# Side-chain changes in a minibinder against a fungal cupin

The target was a Cupin 2 conserved barrel domain-containing protein from fungi.

Target sequence: MARREKEEEVRSWGFSHVFTWADGPNAYYSPHTHNGLTTHLILKGQLTIMYPGDDAPEKETFGVGSRIDVDAGRVHEVWIGDGGCTYVIGEK

Starting binder sequence: SREVYEALLAALEQKVRETRAENRSERRLLLRDLQSLAVRTLEELGLSGDEFEDIVFDVFRRKSERIAQQPEVTDEHAREIVEEVARGLQ

Computed backbone of the complex, before any changes:
Amino acid sequence: MARREKEEEVRSWGFSHVFTWADGPNAYYSPHTHNGLTTHLILKGQLTIMYPGDDAPEKETFGVGSRIDVDAGRVHEVWIGDGGCTYVIGEK
Amino acid sequence: SREVYEALLAALEQKVRETRAENRSERRLLLRDLQSLAVRTLEELGLSGDEFEDIVFDVFRRKSERIAQQPEVTDEHAREIVEEVARGLQ
Repeated sequence: MARREKEEEVRSWGFSHVFTWADGPNAYYSPHTHNGLTTHLILKGQLTIMYPGDDAPEKETFGVGSRIDVDAGRVHEVWIGDGGCTYVIGEK
Repeated sequence: SREVYEALLAALEQKVRETRAENRSERRLLLRDLQSLAVRTLEELGLSGDEFEDIVFDVFRRKSERIAQQPEVTDEHAREIVEEVARGLQ
């Protein structure tokens, strides 16, 4: 129920490819990029993101209800919280 | 059906073969791409909507971390995923 409602919300923001993903505890994503703008709407748990290409990069942690947009080509690094994280992904 | 199974397998095996995923992070990203591709492949075959998306999501949710922990994502992993999706479609 809530998953589909949140997927519809992300579609309403203009993303053509929308799906939900679930990471287990402490999953790690090394620095990477995407070809287009991506969005992440947190449904459960927490995730921490950092942009190592920034002048003074700092980690920021986001929980349920947060929207995290990552610009096309922006290098980012991600740490999934101890309880895992489920989030809706939107891709352009 | 057999047509659905074969379409899923061809799509996912091709994505596995064309993608270099040398570490666990890259393997997780590949698995995210495979989930998206599976959903789109079903939609192209007329199997669109929540029940099909739920089947695919559940399979990847159950299998992704174990597969990402392996040294590489292989054709056999793609087959395993497709078999589970096809079973859920029955």

All structures and outcomes described here came from computation, not from experiment.

## Step 1: Leu29Tyr and Gln35Lys

Together, the Leu29Tyr and Gln35Lys substitutions in binder helix 2 reduced predicted affinity. Position 29 lost its packing against target Tyr29 and His32, while Lys35 kept the hydrogen bond to the target's Thr20 backbone. The binder shifted, and its Ser25 lost two hydrogen bonds to the target backbone. Neither mutation could be blamed individually.

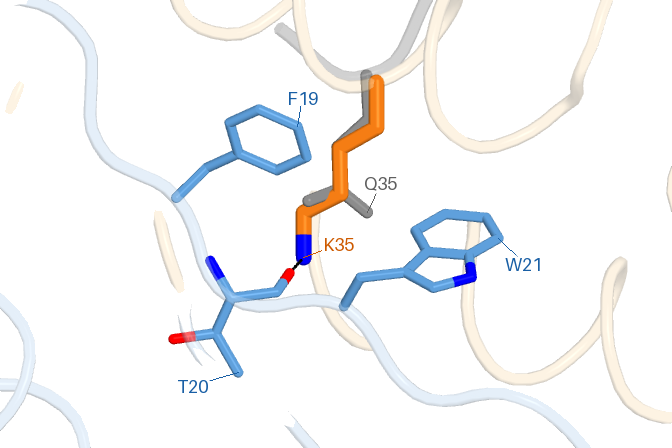
Gln35Lys, with the old side chain gray, the new one orange, and target Phe19, Thr20 and Trp21 blue. The close-ups each come from a single predicted structure, whose polar contacts are dashed; only those that persist from model to model count as bonds in the text.

## Step 2: Leu29Arg

Modeling suggested that Leu29Arg greatly loosened binding relative to the starting design. Leucine had rested against the rings of target Tyr29 and His32, whereas the variant could not be placed reliably. That aromatic patch probably favored a compact, nonpolar partner.

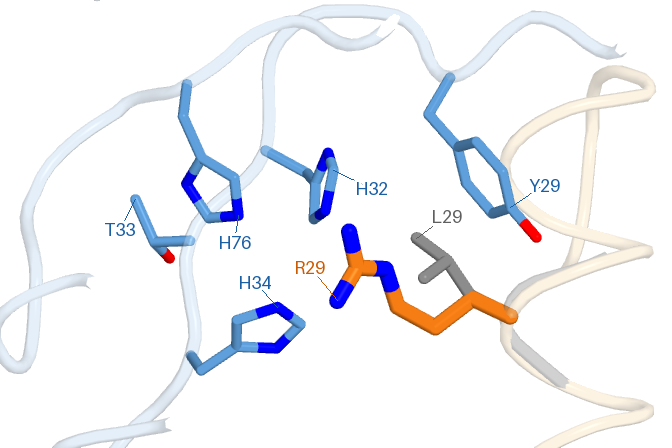
Leu29Arg overlaid on the earlier pose, near target Tyr29, His32 and His34.

## Step 3: Arg32Glu

With Arg32Glu in helix 2, the binder was expected to bind far less tightly. Arginine had lain against target Trp21 and Tyr29; glutamate gave no dependable complex. A short, negative side chain plausibly suited those electron-rich rings less than a long, positive one.

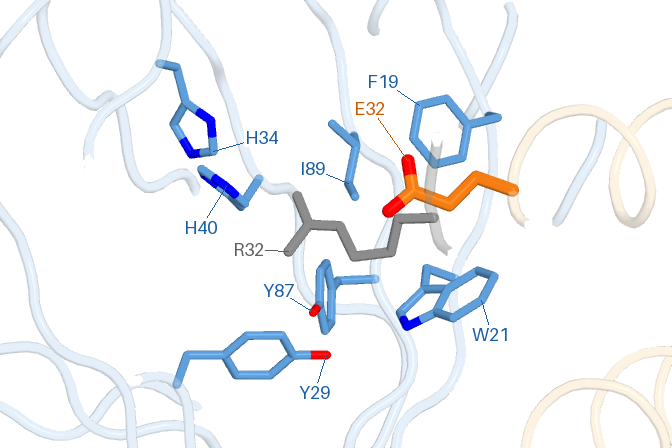
Arg32Glu among target Phe19, Trp21, Tyr29 and Tyr87.

## Step 4: Ser64Trp

Ser64Trp, in helix 3, sharply weakened predicted affinity. The small serine had sat against target Trp21, and no convincing arrangement emerged with tryptophan, perhaps because its double ring lacked room.

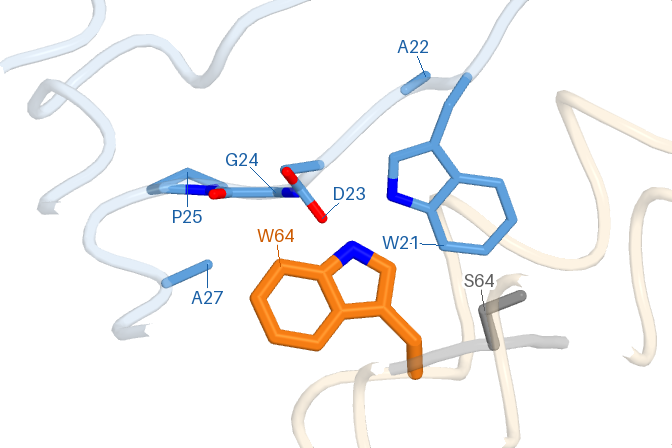
Ser64Trp near target Trp21, Ala22 and Asp23.

## Step 5: Asp50Leu

With Asp50Leu in helix 3, computed binding came out stronger, and this variant became the best design so far. Leucine gave up a salt bridge to target Arg4 but still lay against it, while binder Phe57 gained contact with target Arg3. Nonpolar contact with the arginine stems may have outweighed the lost charge pair in this setting.

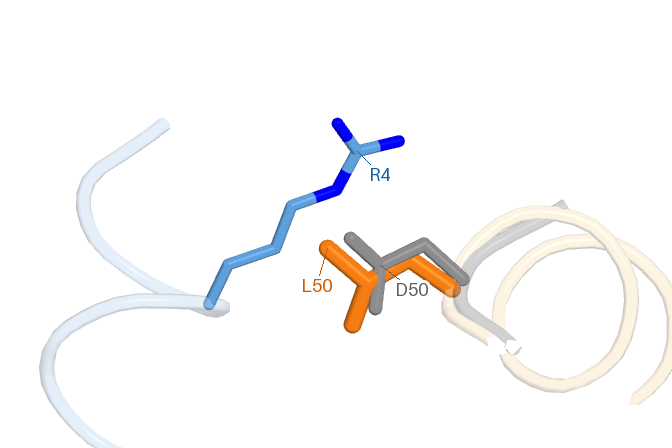
Asp50Leu beside target Arg4.

## Step 6: Asp54Tyr

The Asp54Tyr substitution in helix 3 greatly reduced predicted affinity. Aspartate had formed salt bridges with target Arg3 and Arg4, which a bulky, neutral tyrosine could not supply. The variant's placement was uncertain.

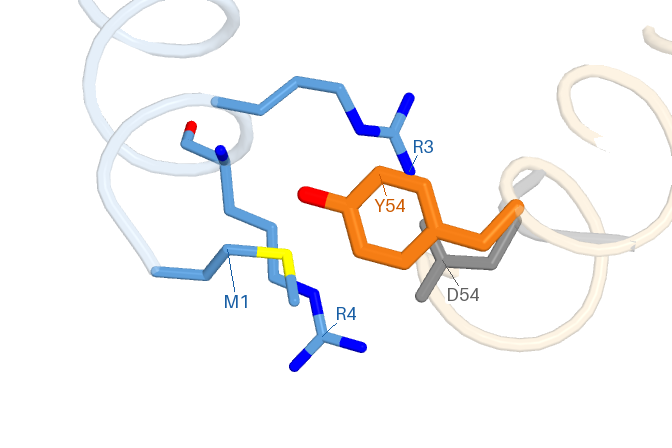
Asp54Tyr overlaid on the earlier pose, with target Met1, Arg3 and Arg4.

## Step 7: Asp54Gln

Modeling indicated that Asp54Gln made binding far looser than for the best design so far. Again no reliable complex emerged. Since glutamine is smaller than tyrosine but also neutral, the likely common cause was losing the negative charge facing target Arg3 and Arg4.

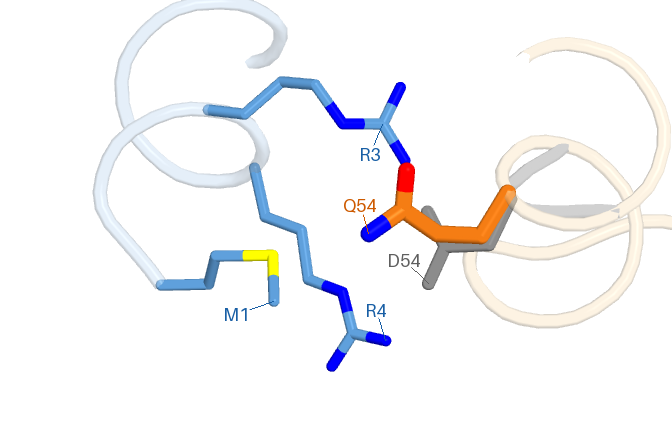
Asp54Gln overlaid on the earlier pose, with target Met1, Arg3 and Arg4.

## Step 8: Leu29Ser and Asp33Tyr

With Leu29Ser and Asp33Tyr in helix 2, the binder was expected to bind much less tightly. Its position on the target was unresolved. Binder Leu29 had touched target Tyr29 and His32, whereas Asp33 had no consistent partner. Losing the leucine was therefore a plausible cause, although the two effects were not separated.

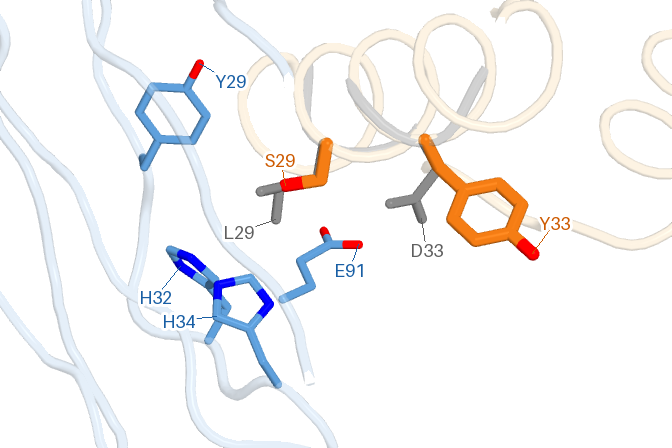
Leu29Ser and Asp33Tyr overlaid on the earlier pose, with target Tyr29, His32, His34 and Glu91.

## Step 9: Phe57Trp

Phe57Trp, in helix 3, weakened predicted affinity. Both side chains lay against target Arg3, Thr20, Trp21 and Ala22, so the contacts did not explain the difference.

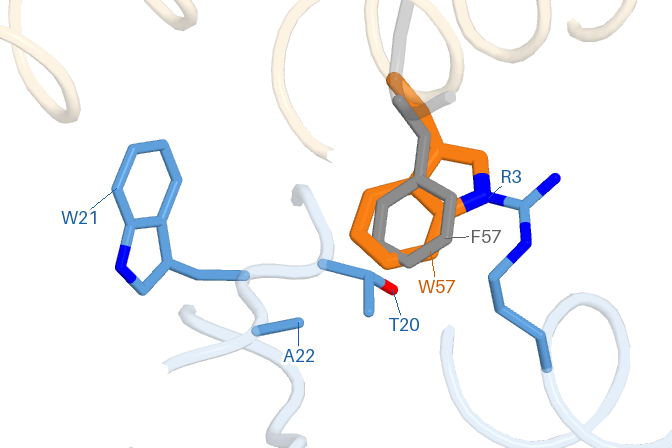
Phe57Trp with target Arg3, Thr20, Trp21 and Ala22.

## Step 10: Gly49Pro and Glu53Asp

With Gly49Pro and Glu53Asp in helix 3, computed binding came out stronger, and both joined Leu50 in the best design so far. Unlike glycine, proline made steady contact with target Arg11. The shorter acid at 53 switched its salt bridge from target Arg11 to Arg4, while staying near the like-charged target Glu7.

Elsewhere, binder Arg32 and Ser36 gained hydrogen bonds to target Tyr87 and Glu91, respectively, and binder Phe57 lost contact with target Trp21. The pair may have seated the helices better, but neither mutation was tested alone.

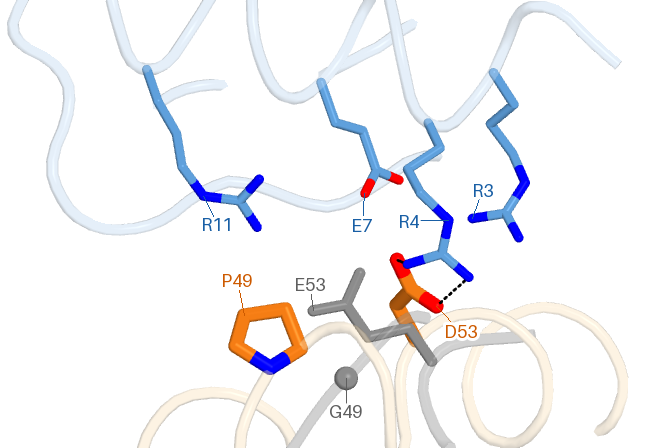
Gly49Pro and Glu53Asp with target Arg3, Arg4, Glu7 and Arg11.

## Step 11: Arg40Asn

The Arg40Asn substitution in helix 2 reduced predicted affinity by a wide margin. Arginine had leaned on target His17 and formed a salt bridge with target Glu91. The short, neutral asparagine only grazed target Arg4 in a shifted complex, and binder Ser25 lost its hold on target Tyr29 and Ser30. Arg40 thus appeared to anchor the helix.

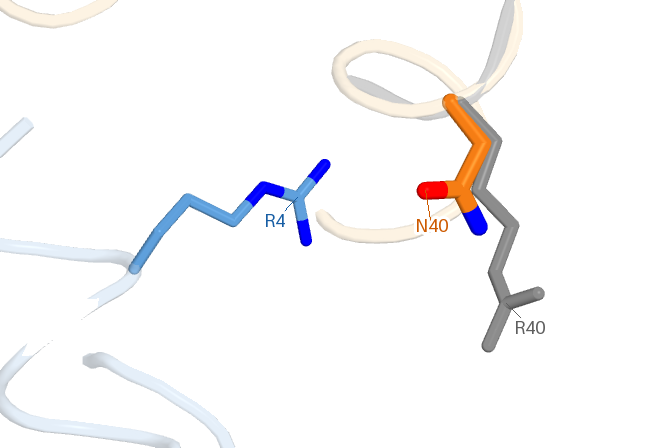
Arg40Asn near target Arg4, with the old binder overlaid on the new pose.

## Step 12: Leu50Asp

The modeled complex suggested that Leu50Asp tightened binding, and the mutation was carried forward. Aspartate replaced leucine's packing with a salt bridge to target Arg4, while binder Asp54 lost its own bridge to that arginine. This reversed step 5, so the preference at position 50 seemed to depend on its neighbors, now Pro49 and Asp53.

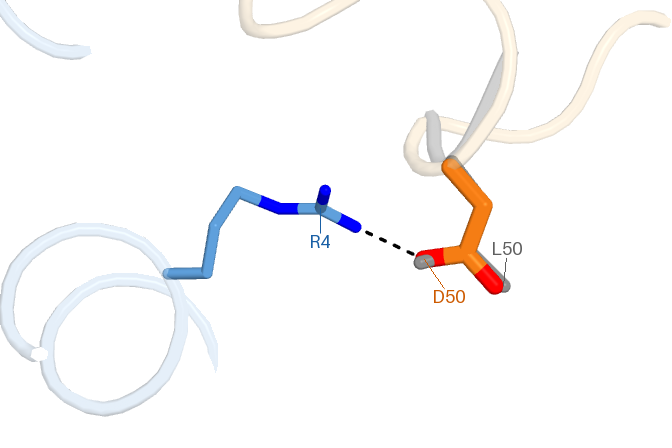
Leu50Asp beside target Arg4.

## Step 13: Asp53Arg

With Asp53Arg, the binder was expected to bind about as tightly as the best design so far, which kept Asp53. There, the aspartate paired with target Arg3 but sat close to target Glu7. Arginine instead formed salt bridges with target Glu7 and Glu8, suggesting that this mixed patch offered partners for either charge.

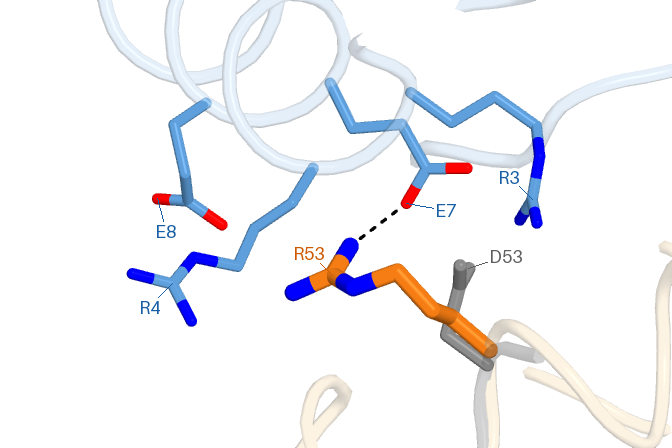
Asp53Arg with target Arg3, Arg4, Glu7 and Glu8.

## Step 14: Gln35Tyr

Gln35Tyr severely weakened predicted affinity. Tyrosine preserved the contacts with target Phe19 and Trp21 and the hydrogen bond to the Thr20 backbone. However, binder Arg32 lost target Phe19 and His34 while gaining target Tyr29. The ring may have disturbed this neighbor, though the contacts only partly explained so large a drop.

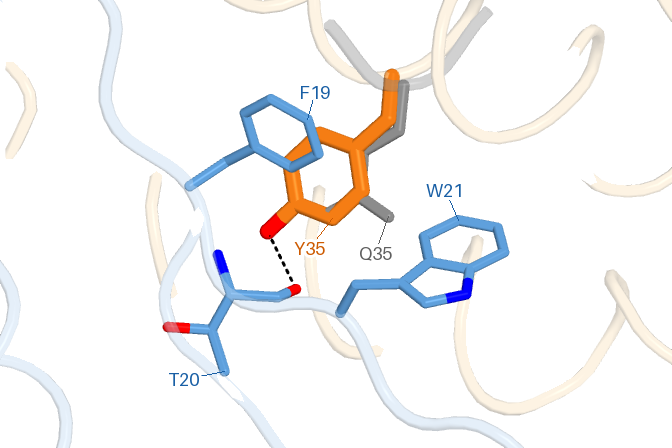
Gln35Tyr with target Phe19, Thr20 and Trp21.

## Step 15: Phe57Asp

With Phe57Asp, computed binding came out weaker than for the best design so far. Aspartate gained a salt bridge to target Arg3, but gave up packing against target Thr20 and Ala22 and brought its charge near target Glu7. Binder Asp53 also lost its bridge to that arginine, so the new pairing probably added little.

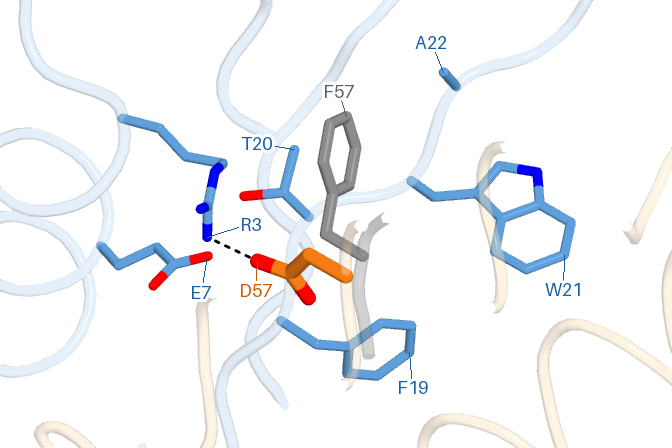
Phe57Asp with target Arg3, Glu7, Thr20 and Ala22.

## Step 16: Asp53Asn

The Asp53Asn substitution was roughly neutral for predicted affinity and was not kept. Asparagine traded the salt bridge with target Arg3 for hydrogen bonds to target Glu7 and the Val18 backbone. These bonds, with relief of the charge repulsion, may have balanced the loss.

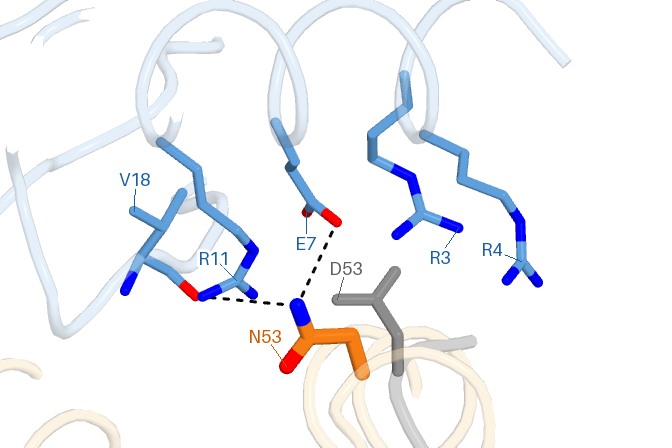
Asp53Asn with target Arg3, Arg4, Glu7 and Val18.

## Step 17: Gln35Phe and Arg61Gln

The modeled complex suggested that Gln35Phe and Arg61Gln together loosened binding. Phenylalanine still touched target Phe19 and Trp21 but lacked the hydrogen bond to target Thr20. In helix 3, Gln61 bonded to the backbone of target Ala22, a residue the arginine had only brushed. As in step 14, binder Arg32 lost target Phe19 and His34, hinting at crowding by a ring at 35, although the mutations were not separated.

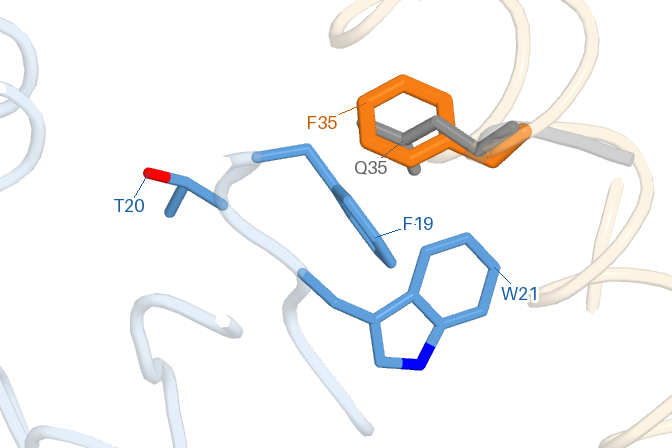
Gln35Phe with target Phe19, Thr20 and Trp21.

## The best design overall

The step 12 design ranked highest. It differed from the start only by Gly49Pro and Glu53Asp, yet its predicted binding was far stronger, and its interface was modeled with confidence.

Final binder sequence: SREVYEALLAALEQKVRETRAENRSERRLLLRDLQSLAVRTLEELGLSPDEFDDIVFDVFRRKSERIAQQPEVTDEHAREIVEEVARGLQ

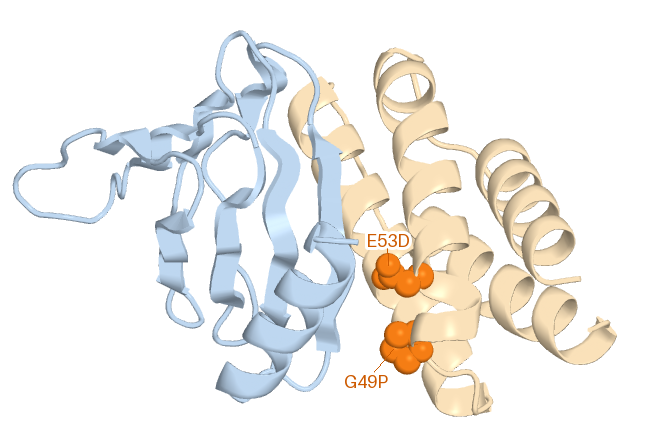
The final complex, with the target pale blue, the binder pale orange, and the side chains of binder Pro49 and Asp53 as orange spheres.

## What this target wants from a binder

On helix 2, the predictions favored a compact, nonpolar Leu29 against target Tyr29 and His32, and a long, positive Arg32 among the target's aromatic rings. They also favored a slender, polar Gln35 bonding to the target's Thr20 backbone, and Arg40 pairing with target Glu91. Binder Ser25 and Ser36 added hydrogen bonds but were never varied.

On helix 3, they favored acids facing target Arg3 and Arg4, especially Asp54, along with Pro49 and Asp53 together and, in that setting, Asp50. Position 53 also tolerated arginine or asparagine. Binder Phe57 covered target Thr20 and Ala22, while binder Phe60 and a small Ser64 met target Trp21.

The predictions argued against arginine at 29, charge reversal at 32, aromatic rings at 35, loss of charge at 40 or 54, tryptophan or aspartate at 57, and a bulky residue at 64.